Fitting an antibody to a greasy, acidic patch on a YopX domain

Leucines, isoleucines and aromatic rings lay side by side with acidic residues at this site, spread over beta strands and neighboring loops. A binder had to cover the greasy side chains while leaving the carboxylates and exposed backbone with water or a polar partner. The target was a YopX protein domain-containing protein from Rotaria, possibly just one domain of it, and the binder was an antibody Fv. All structures and changes in binding described here came from computation, not experiment.

Target sequence: MTINRSWLDGVWHGWGHTSFTWPIQLTVDSRTNSYILDYVGLGGKSRLERLEELDQEVYFREHLIEGENFSDQDLFIIYKIDENRLEFIAFDDKNLSISTNNVIGTGIMVKEINN

Starting design: VH: QVQLQESGPGLVKPSETLSLTCTVSGGPLLVIIYSWGWIRQPPGKGLEWIGSIDHSLTTNYNPSLKSRVTISVDTSKNQFSLKMNSMTAADTAVYYCARILLVVGRDLYFGIRNFVLYWGQGTLVTVSS VL: QSALTQPPSVSGAPGQRVAISCTGSSANIGAGYAVHWYQQLPRTAPKLLIYGNDIRRSGVPDRFSGSQSGTSASLVITGLQPEDEADYFCQSIDSSTNSLVFGTGTKVTVL

The predicted pose of the binder on its target:
Amino acid sequence: MTINRSWLDGVWHGWGHTSFTWPIQLTVDSRTNSYILDYVGLGGKSRLERLEELDQEVYFREHLIEGENFSDQDLFIIYKIDENRLEFIAFDDKNLSISTNNVIGTGIMVKEINN
Amino acid sequence: QVQLQESGPGLVKPSETLSLTCTVSGGPLLVIIYSWGWIRQPPGKGLEWIGSIDHSLTTNYNPSLKSRVTISVDTSKNQFSLKMNSMTAADTAVYYCARILLVVGRDLYFGIRNFVLYWGQGTLVTVSS
Amino acid sequence: QSALTQPPSVSGAPGQRVAISCTGSSANIGAGYAVHWYQQLPRTAPKLLIYGNDIRRSGVPDRFSGSQSGTSASLVITGLQPEDEADYFCQSIDSSTNSLVFGTGTKVTVL
């Protein structure tokens, strides 16, 4: 458990991309270990379980909590670009190995300005 | 807090089998982003990766050692183990267990970066008659 | 398994700059696998110093920096301090053997 505030704290808005673009909102309160990912307008919502945190990236397991037709994604990695911008990558765990991986989605997020 | 602790004999006779166990505290073994490895260091020399086992129980071994190495997991004890057959004096080394982070970097979309995040303290294994 | 090549030793006076090379091949560093660096103080386990070519672990002084180009990588220590005297190892992934590969190691001596 860390005692310092996470650089992820706050509300983030962004988009992911697979075969189409999907809007997302990430709400983070690291004090309560709460990481909520909303697939805005699509009816999906997930909780992100923090697996590991390095200096400029955090590794999550995605747990679907709302939505009927959403995949329960196994790995969601968020990378710090700067104080107001993030990148992320989603992975299928079936093909993650020492020298190979299978990216299933990528995207960006920007910090909500009013915070 | 994750901690790794090696246990096993410090002395092994030539031709016998080394058996080491790593006990992991502070979290479960079978997590998608972790691989669990063994690395050795002969006295005064460099580091040699022996092999690792991942969350799906897939093993990867150093090709030069593969014929005599087995790595396994016991989830009930939160342990993983190394067996190495046909030990010789050349196998005398400090043996480390390791938590390897299986990760992808953001560079060029899919930059793969696997590294040792946590090391055990190491245990000296001497092979002597 | 093939090792990444490092000079056996480098030395410098306090305050000077030293550089440690890590030379690989098209099967590892040249294939886009990142280089990581470990510091090993005497009689201790290695510890992660730099990962992902150039990202310092928390608590590592900014006088340590890493870079990668082509099939090689470099660790640079500026403002060398007596406590930097240690062994340093680079590490990457080798796709031809599907394995982790370590460098041969470099002893840094502070004069």

HC and LC mark the binder's heavy and light chains, numbered sequentially along each chain rather than by an antibody scheme. In the starting model, the long HC CDR3 supplied many of the contacts, including salt bridges from HC Arg99, Arg106 and Arg113 to target Glu52, Glu87 and Glu57, respectively. Each trial mutated the running best, initially this design.

Trial 1. HC Phe110 to Tyr, in CDR3, was paired with LC Tyr51 to Ala, in the framework. The phenylalanine had packed against target Val103 and the tyrosine against target Leu54. With these mutations introduced, the predicted affinity for the target fell sharply. The variant had no reliable docked position, so its contacts could not be read. Removing a ring from target Leu54 or bringing a hydroxyl near target Val103 could each have been costly, and the pair was dropped.

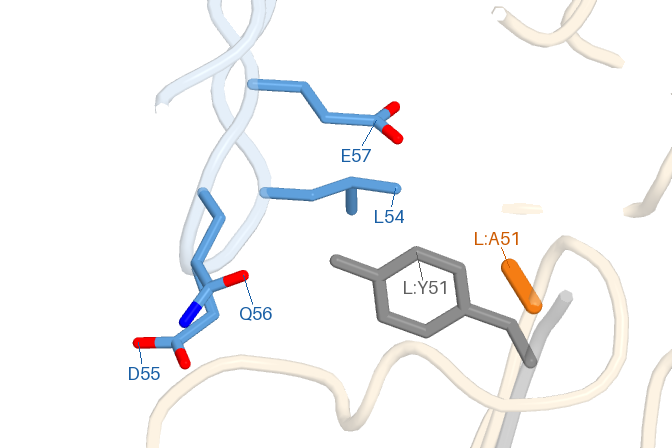
LC Tyr51 to Ala beside target Leu54, Asp55, Gln56 and Glu57, with the old side chain gray, the new one orange and target residues blue. Throughout, dashed lines are the polar contacts of just the one model drawn; the text follows the consensus of the predictions, so the two can differ.

Trial 2. HC Val103 to Gly, HC Gly111 to Pro and LC Ile93 to Leu altered the CDR3 loops. The valine had rested on target Tyr59, the glycine had no stable contact, and the isoleucine had touched target Ile98 and Ser99. Against the running best, predicted binding was stronger, and all three were kept. HC Gly103 only grazed target Tyr59, but neighboring HC Val104 gained a backbone hydrogen bond to that tyrosine and packed on target Ile77. HC Pro111 met target Phe91, while LC Leu93 retained target Ile98. Moving a flexible glycine and adding a rigid proline may have reshaped the HC loop favorably, though no mutation could be credited alone.

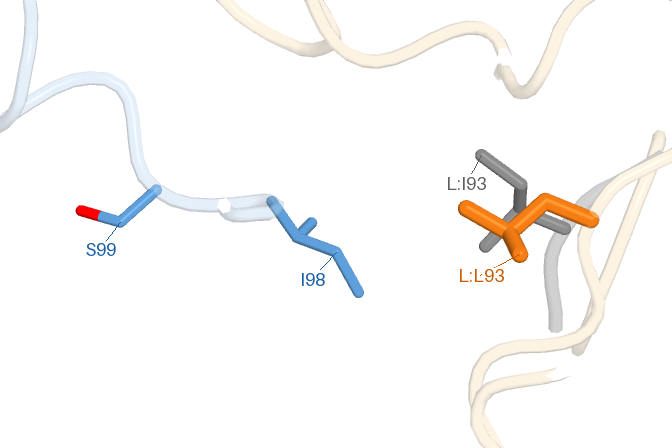
LC Ile93 to Leu, shown with target Ile98 and Ser99.

Trial 3. HC Ile112 to Thr changed a CDR3 residue that now lay against target Leu96 and Ile98. Introduced into the running best, it produced a predicted gain in binding and was carried forward. The threonine merely brushed target Ile98. Elsewhere, HC Arg106 picked up target Ile81, while HC Pro111 left target Phe91 and HC Ile32 left target Asp93. These contacts did not readily explain the gain, but a smaller, polar side chain may have better suited a target loop rich in serine, threonine and asparagine.

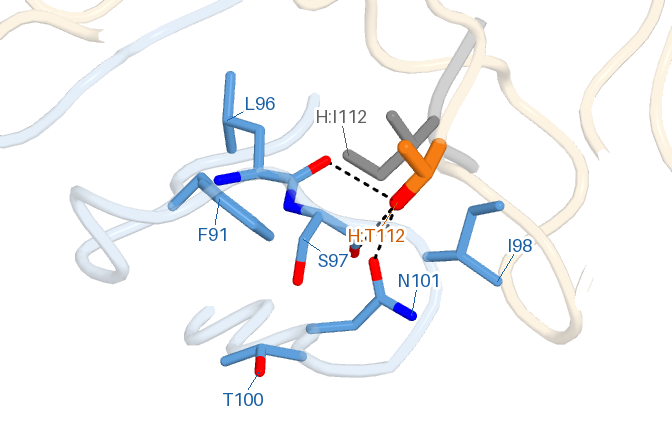
HC Ile112 to Thr among target Phe91, Leu96, Ser97, Ile98, Thr100 and Asn101.

Trial 4. LC Ser95 to Asn replaced a CDR3 residue with no lasting target contact. With the asparagine in place, predicted affinity held about steady. It found no partner either, so this exchange of small polar groups probably mattered little to the interface. The serine stayed.

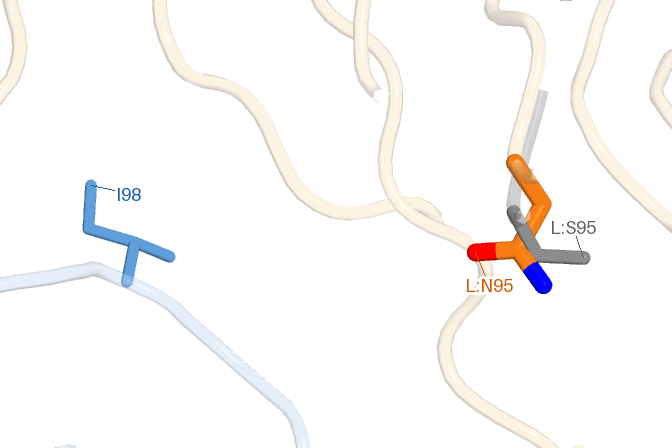
LC Ser95 to Asn, shown with target Ile98.

Trial 5. HC Thr112 to Ser removed a methyl group from the residue skimming target Ile98. Serine versus the running best was roughly equivalent in predicted binding. It packed against target Ile98, and HC Ile32 regained target Asp93. Together with trial 3, this suggested that the position preferred a small hydroxyl-bearing side chain to isoleucine, with the methyl optional. Threonine was retained.

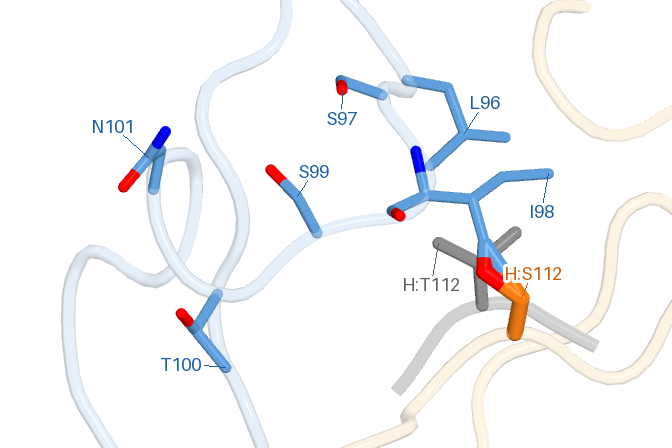
HC Thr112 to Ser beside the target loop from Leu96 to Asn101.

Trial 6. HC Tyr34 to Val, HC Asp54 to Pro and LC Tyr33 to Arg came together. HC Tyr34, in CDR1, had hydrogen-bonded to target Glu52 and the backbone of target Leu51, while the other two had no steady contact. The combination produced a predicted loss in binding and was set aside. None of the new residues engaged the target, although HC Val31, Ile32 and Leu101 gained packing. Valine's inability to replace the tyrosine's hydrogen bonds was a plausible cause, but the other mutations could have contributed.

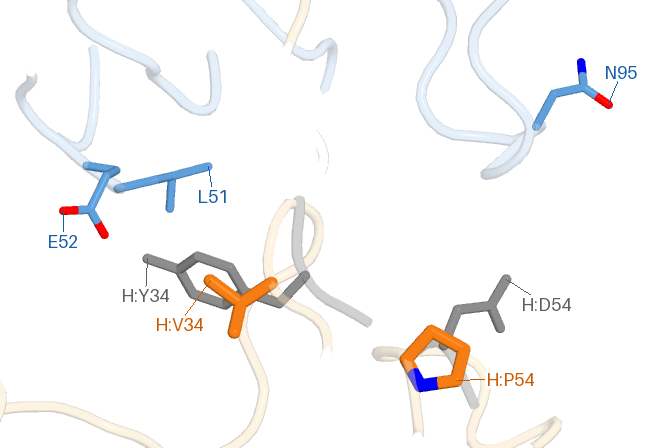
HC Tyr34 to Val and HC Asp54 to Pro, with target Leu51, Glu52 and Asn95.

Trial 7. HC Ile32 to Trp was combined with LC Tyr33 to Ser and LC Tyr51 to Asn. The CDR1 isoleucine had lightly touched target Arg61, Leu75 and Leu96, LC Tyr33 had no regular partner, and LC Tyr51 had covered target Leu54. With these changes, predicted affinity dropped steeply, and they were discarded. No trustworthy pose emerged. Tryptophan may have been too bulky, or asparagine a poor cover for a leucine, but the effects could not be separated.

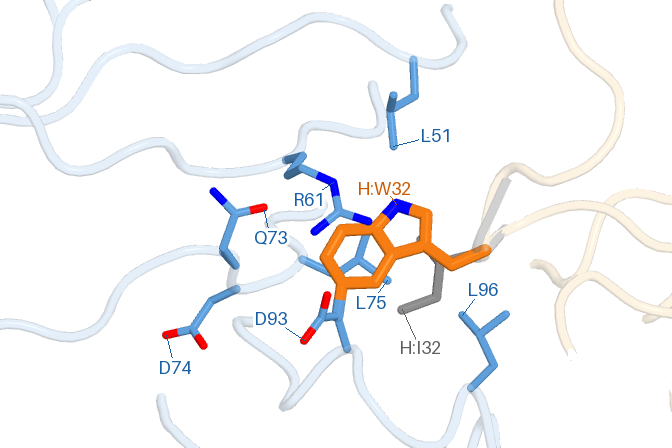
HC Ile32 to Trp, with nearby target residues including Arg61, Leu75, Asp93 and Leu96.

Trial 8. HC Asp54 to Leu and HC Asn60 to Asp changed two CDR2 residues, neither then in steady contact with the target. Compared with the running best, the pair was predicted to bind more strongly, and both were adopted. HC Leu54 packed on target Leu96, and HC Asp60 lay against target Ile98 and hydrogen-bonded to its backbone. HC Trp49 also regained that isoleucine, although HC Val104 lost its bond to target Tyr59. A hydrophobic partner for one loop residue and a backbone acceptor for another offered a likely explanation, with the share of each unknown.

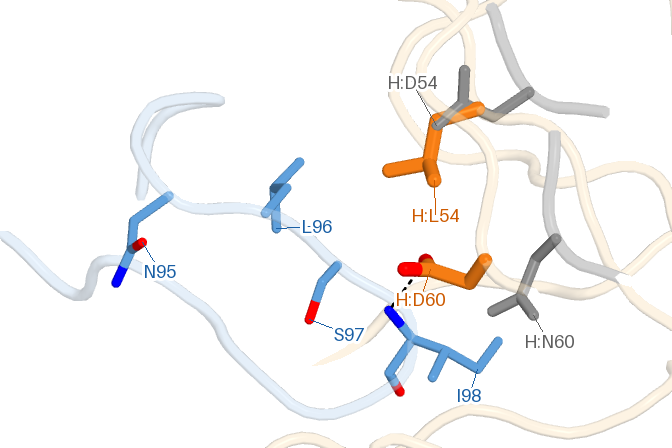
HC Asn60 to Asp and HC Asp54 to Leu beside target Asn95, Leu96, Ser97 and Ile98.

Trial 9. HC Gly105 to Trp put a large ring on a CDR3 residue that had just reached target Tyr79 and Ile89. In the running best, it produced a predicted loss in binding, so glycine remained. Tryptophan touched the same residues just as faintly. The contacts gave no clear reason, though the loop may have needed glycine's backbone freedom.

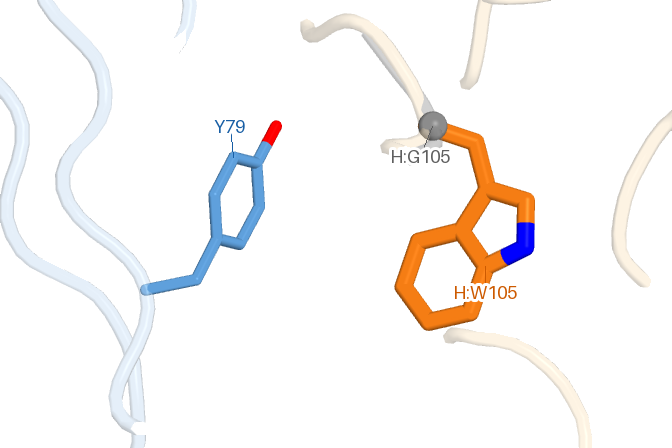
HC Gly105 to Trp, shown with target Tyr79.

Trial 10. HC Leu54 to His was joined by LC Ile55 to Gln, in CDR2, and LC Ser95 to Tyr. The leucine had packed on target Leu96, the isoleucine had grazed target Gln56 and Glu57, and the serine had brushed target Ser99. With all three introduced, predicted affinity fell a long way, and none was kept. The histidine made no steady contact, while the LC replacements remained marginal. Losing the leucine pairing fitted trial 8, but could not be shown to account for so large a drop.

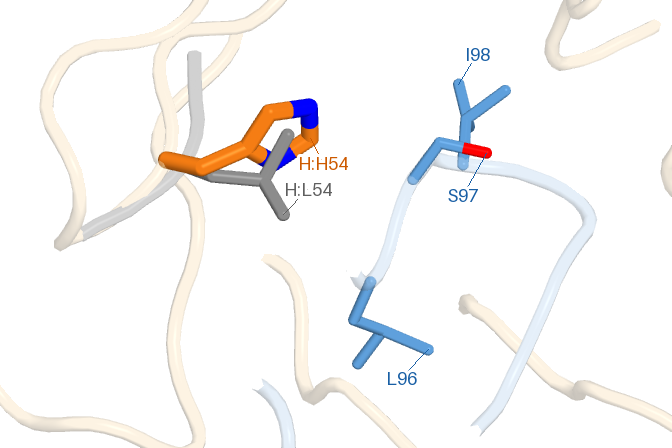
HC Leu54 to His near target Leu96, Ser97 and Ile98.

Trial 11. HC Asp60 to Tyr, LC Tyr51 to Phe and LC Leu93 to His were tried together. The aspartate had bonded to the backbone of target Ile98, both it and the leucine had packed on that residue, and the tyrosine had rested on target Leu54. Against the running best, predicted binding was far weaker, and the set was dropped. The complex could not be modelled with confidence. Two new rings may have crowded target Ile98, and the cost of the missing LC hydroxyl remained unknown.

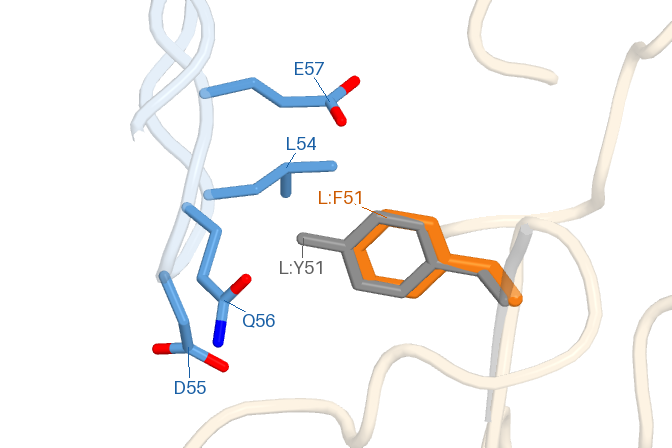
LC Tyr51 to Phe, with the variant laid onto the earlier design's pose beside target Leu54, Asp55, Gln56 and Glu57.

Trial 12. HC Ile33 to Lys placed a charge in CDR1, where the isoleucine had nestled against target Leu51, Tyr59 and Leu75. This single mutation produced a large predicted loss in binding and was not kept. Lysine preserved those contacts and even formed a salt bridge with target Glu52, while HC Ile32, Trp49 and Asp60 lost interactions. The bridge probably could not repay the cost of drawing a charge out of water into greasy surroundings, particularly as HC Arg99 had paired with that glutamate from the start.

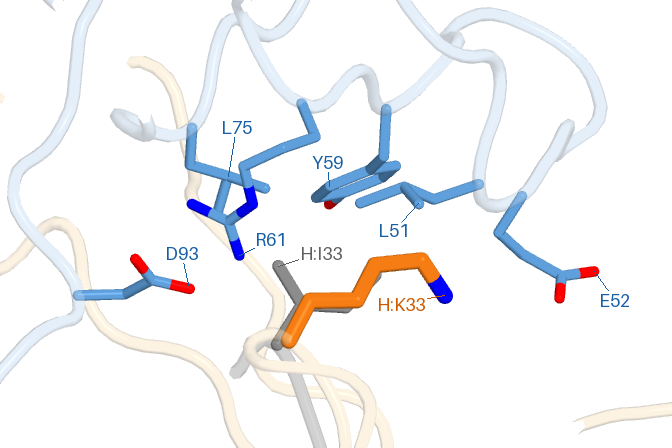
HC Ile33 to Lys among target Leu51, Glu52, Tyr59, Arg61 and Leu75.

Trial 13. LC Tyr51 to Gln changed only the framework residue covering target Leu54. With glutamine introduced, predicted affinity declined, so tyrosine stayed. The glutamine hydrogen-bonded to target Glu57 but gave up the leucine, and HC Arg113 lost a hydrogen bond to target Tyr59. Tyrosine's packing appeared to be worth more than the new polar contact. The earlier alanine, asparagine and phenylalanine variants were consistent with a preference for tyrosine, though each carried other mutations.

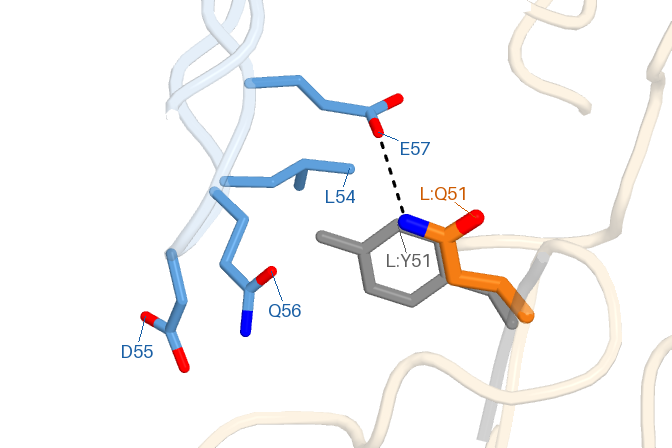
LC Tyr51 to Gln beside target Leu54, Asp55, Gln56 and Glu57.

Trial 14. HC Asn114 to Thr altered a CDR3 residue that had hydrogen-bonded to the backbone of target Ile98. Threonine versus the running best came out stronger in predicted binding and was carried forward. It kept the bond and added packing against the same isoleucine. HC Leu54 shifted from target Leu96 to Ser97, HC Leu102 also met that serine, and HC Asp60 lost its backbone bond. Threonine's hydroxyl and methyl probably suited a spot offering both polar backbone and a hydrophobic side chain.

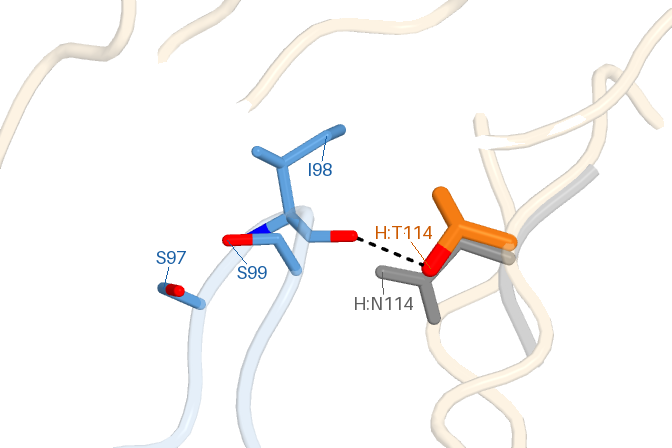
HC Asn114 to Thr next to target Ser97, Ile98 and Ser99.

Trial 15. HC Leu101 to Asn replaced a CDR3 residue packed against target Glu52, Leu54 and Tyr59. Introduced into the running best, it produced a predicted loss in binding, and leucine was retained. Asparagine made only glancing contact with target Glu52, and HC Leu102, Thr112 and Leu117 also lost interactions. An amide of similar size apparently could not replace leucine's hydrophobic packing, which may also have steadied the loop.

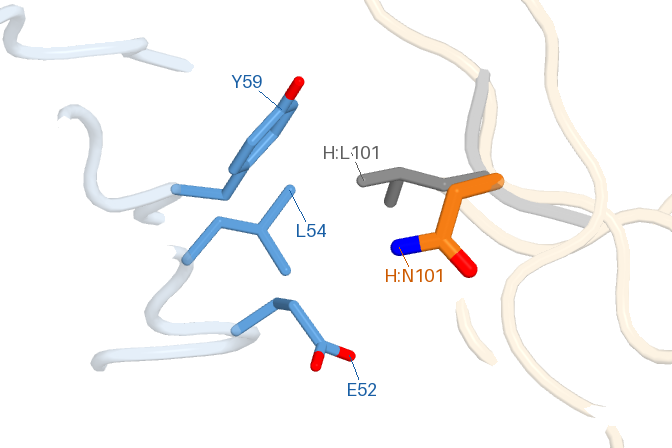
HC Leu101 to Asn, shown with target Glu52, Leu54 and Tyr59.

The overall best was the design from trial 14, with a confidently modelled interface and far stronger predicted binding than the start. It carried HC Asp54 to Leu, Asn60 to Asp, Val103 to Gly, Gly111 to Pro, Ile112 to Thr and Asn114 to Thr, plus LC Ile93 to Leu.

Final design: VH: QVQLQESGPGLVKPSETLSLTCTVSGGPLLVIIYSWGWIRQPPGKGLEWIGSILHSLTTDYNPSLKSRVTISVDTSKNQFSLKMNSMTAADTAVYYCARILLGVGRDLYFPTRTFVLYWGQGTLVTVSS VL: QSALTQPPSVSGAPGQRVAISCTGSSANIGAGYAVHWYQQLPRTAPKLLIYGNDIRRSGVPDRFSGSQSGTSASLVITGLQPEDEADYFCQSLDSSTNSLVFGTGTKVTVL

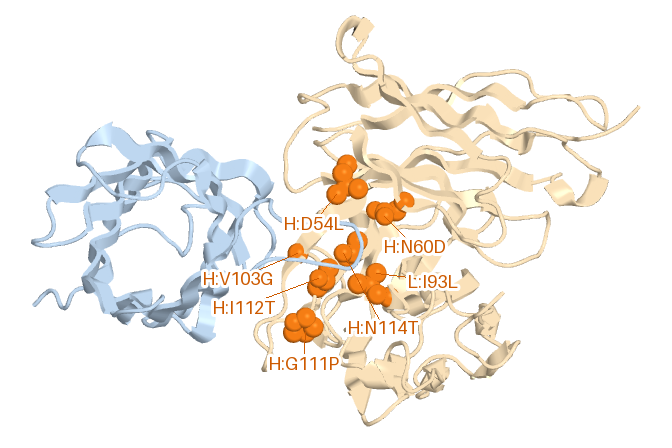
The whole final complex, with the target pale blue, the binder pale orange and side chains that differ from the start as orange spheres.

On the target's strands, the predictions favored hydrophobic cover: HC Ile33 over target Leu51 and Tyr59, and HC Leu101 and LC Tyr51 around target Leu54 in the adjoining loop. Target acids were met by HC Arg99, Arg106 and Arg113 and by LC Arg57 at target Asp55, with HC Tyr34 hydrogen-bonding to target Glu52, although none of these was tested alone.

Along the target loop from Leu96 to Asn101, the predictions favored small hydroxyl-bearing side chains: threonine or serine at HC 112 and threonine at HC 114. In the final model, HC Thr112 bonded to the backbone of target Ser99, Thr100 and Asn101, while HC Thr114 held target Ile98. HC Leu54 and Asp60 were favored as a pair beside this loop. The predictions argued against a charge at HC 33, tryptophan at HC 105, and polar amides in place of the side chains covering target Leu54, even when a swap brought a new salt bridge or hydrogen bond.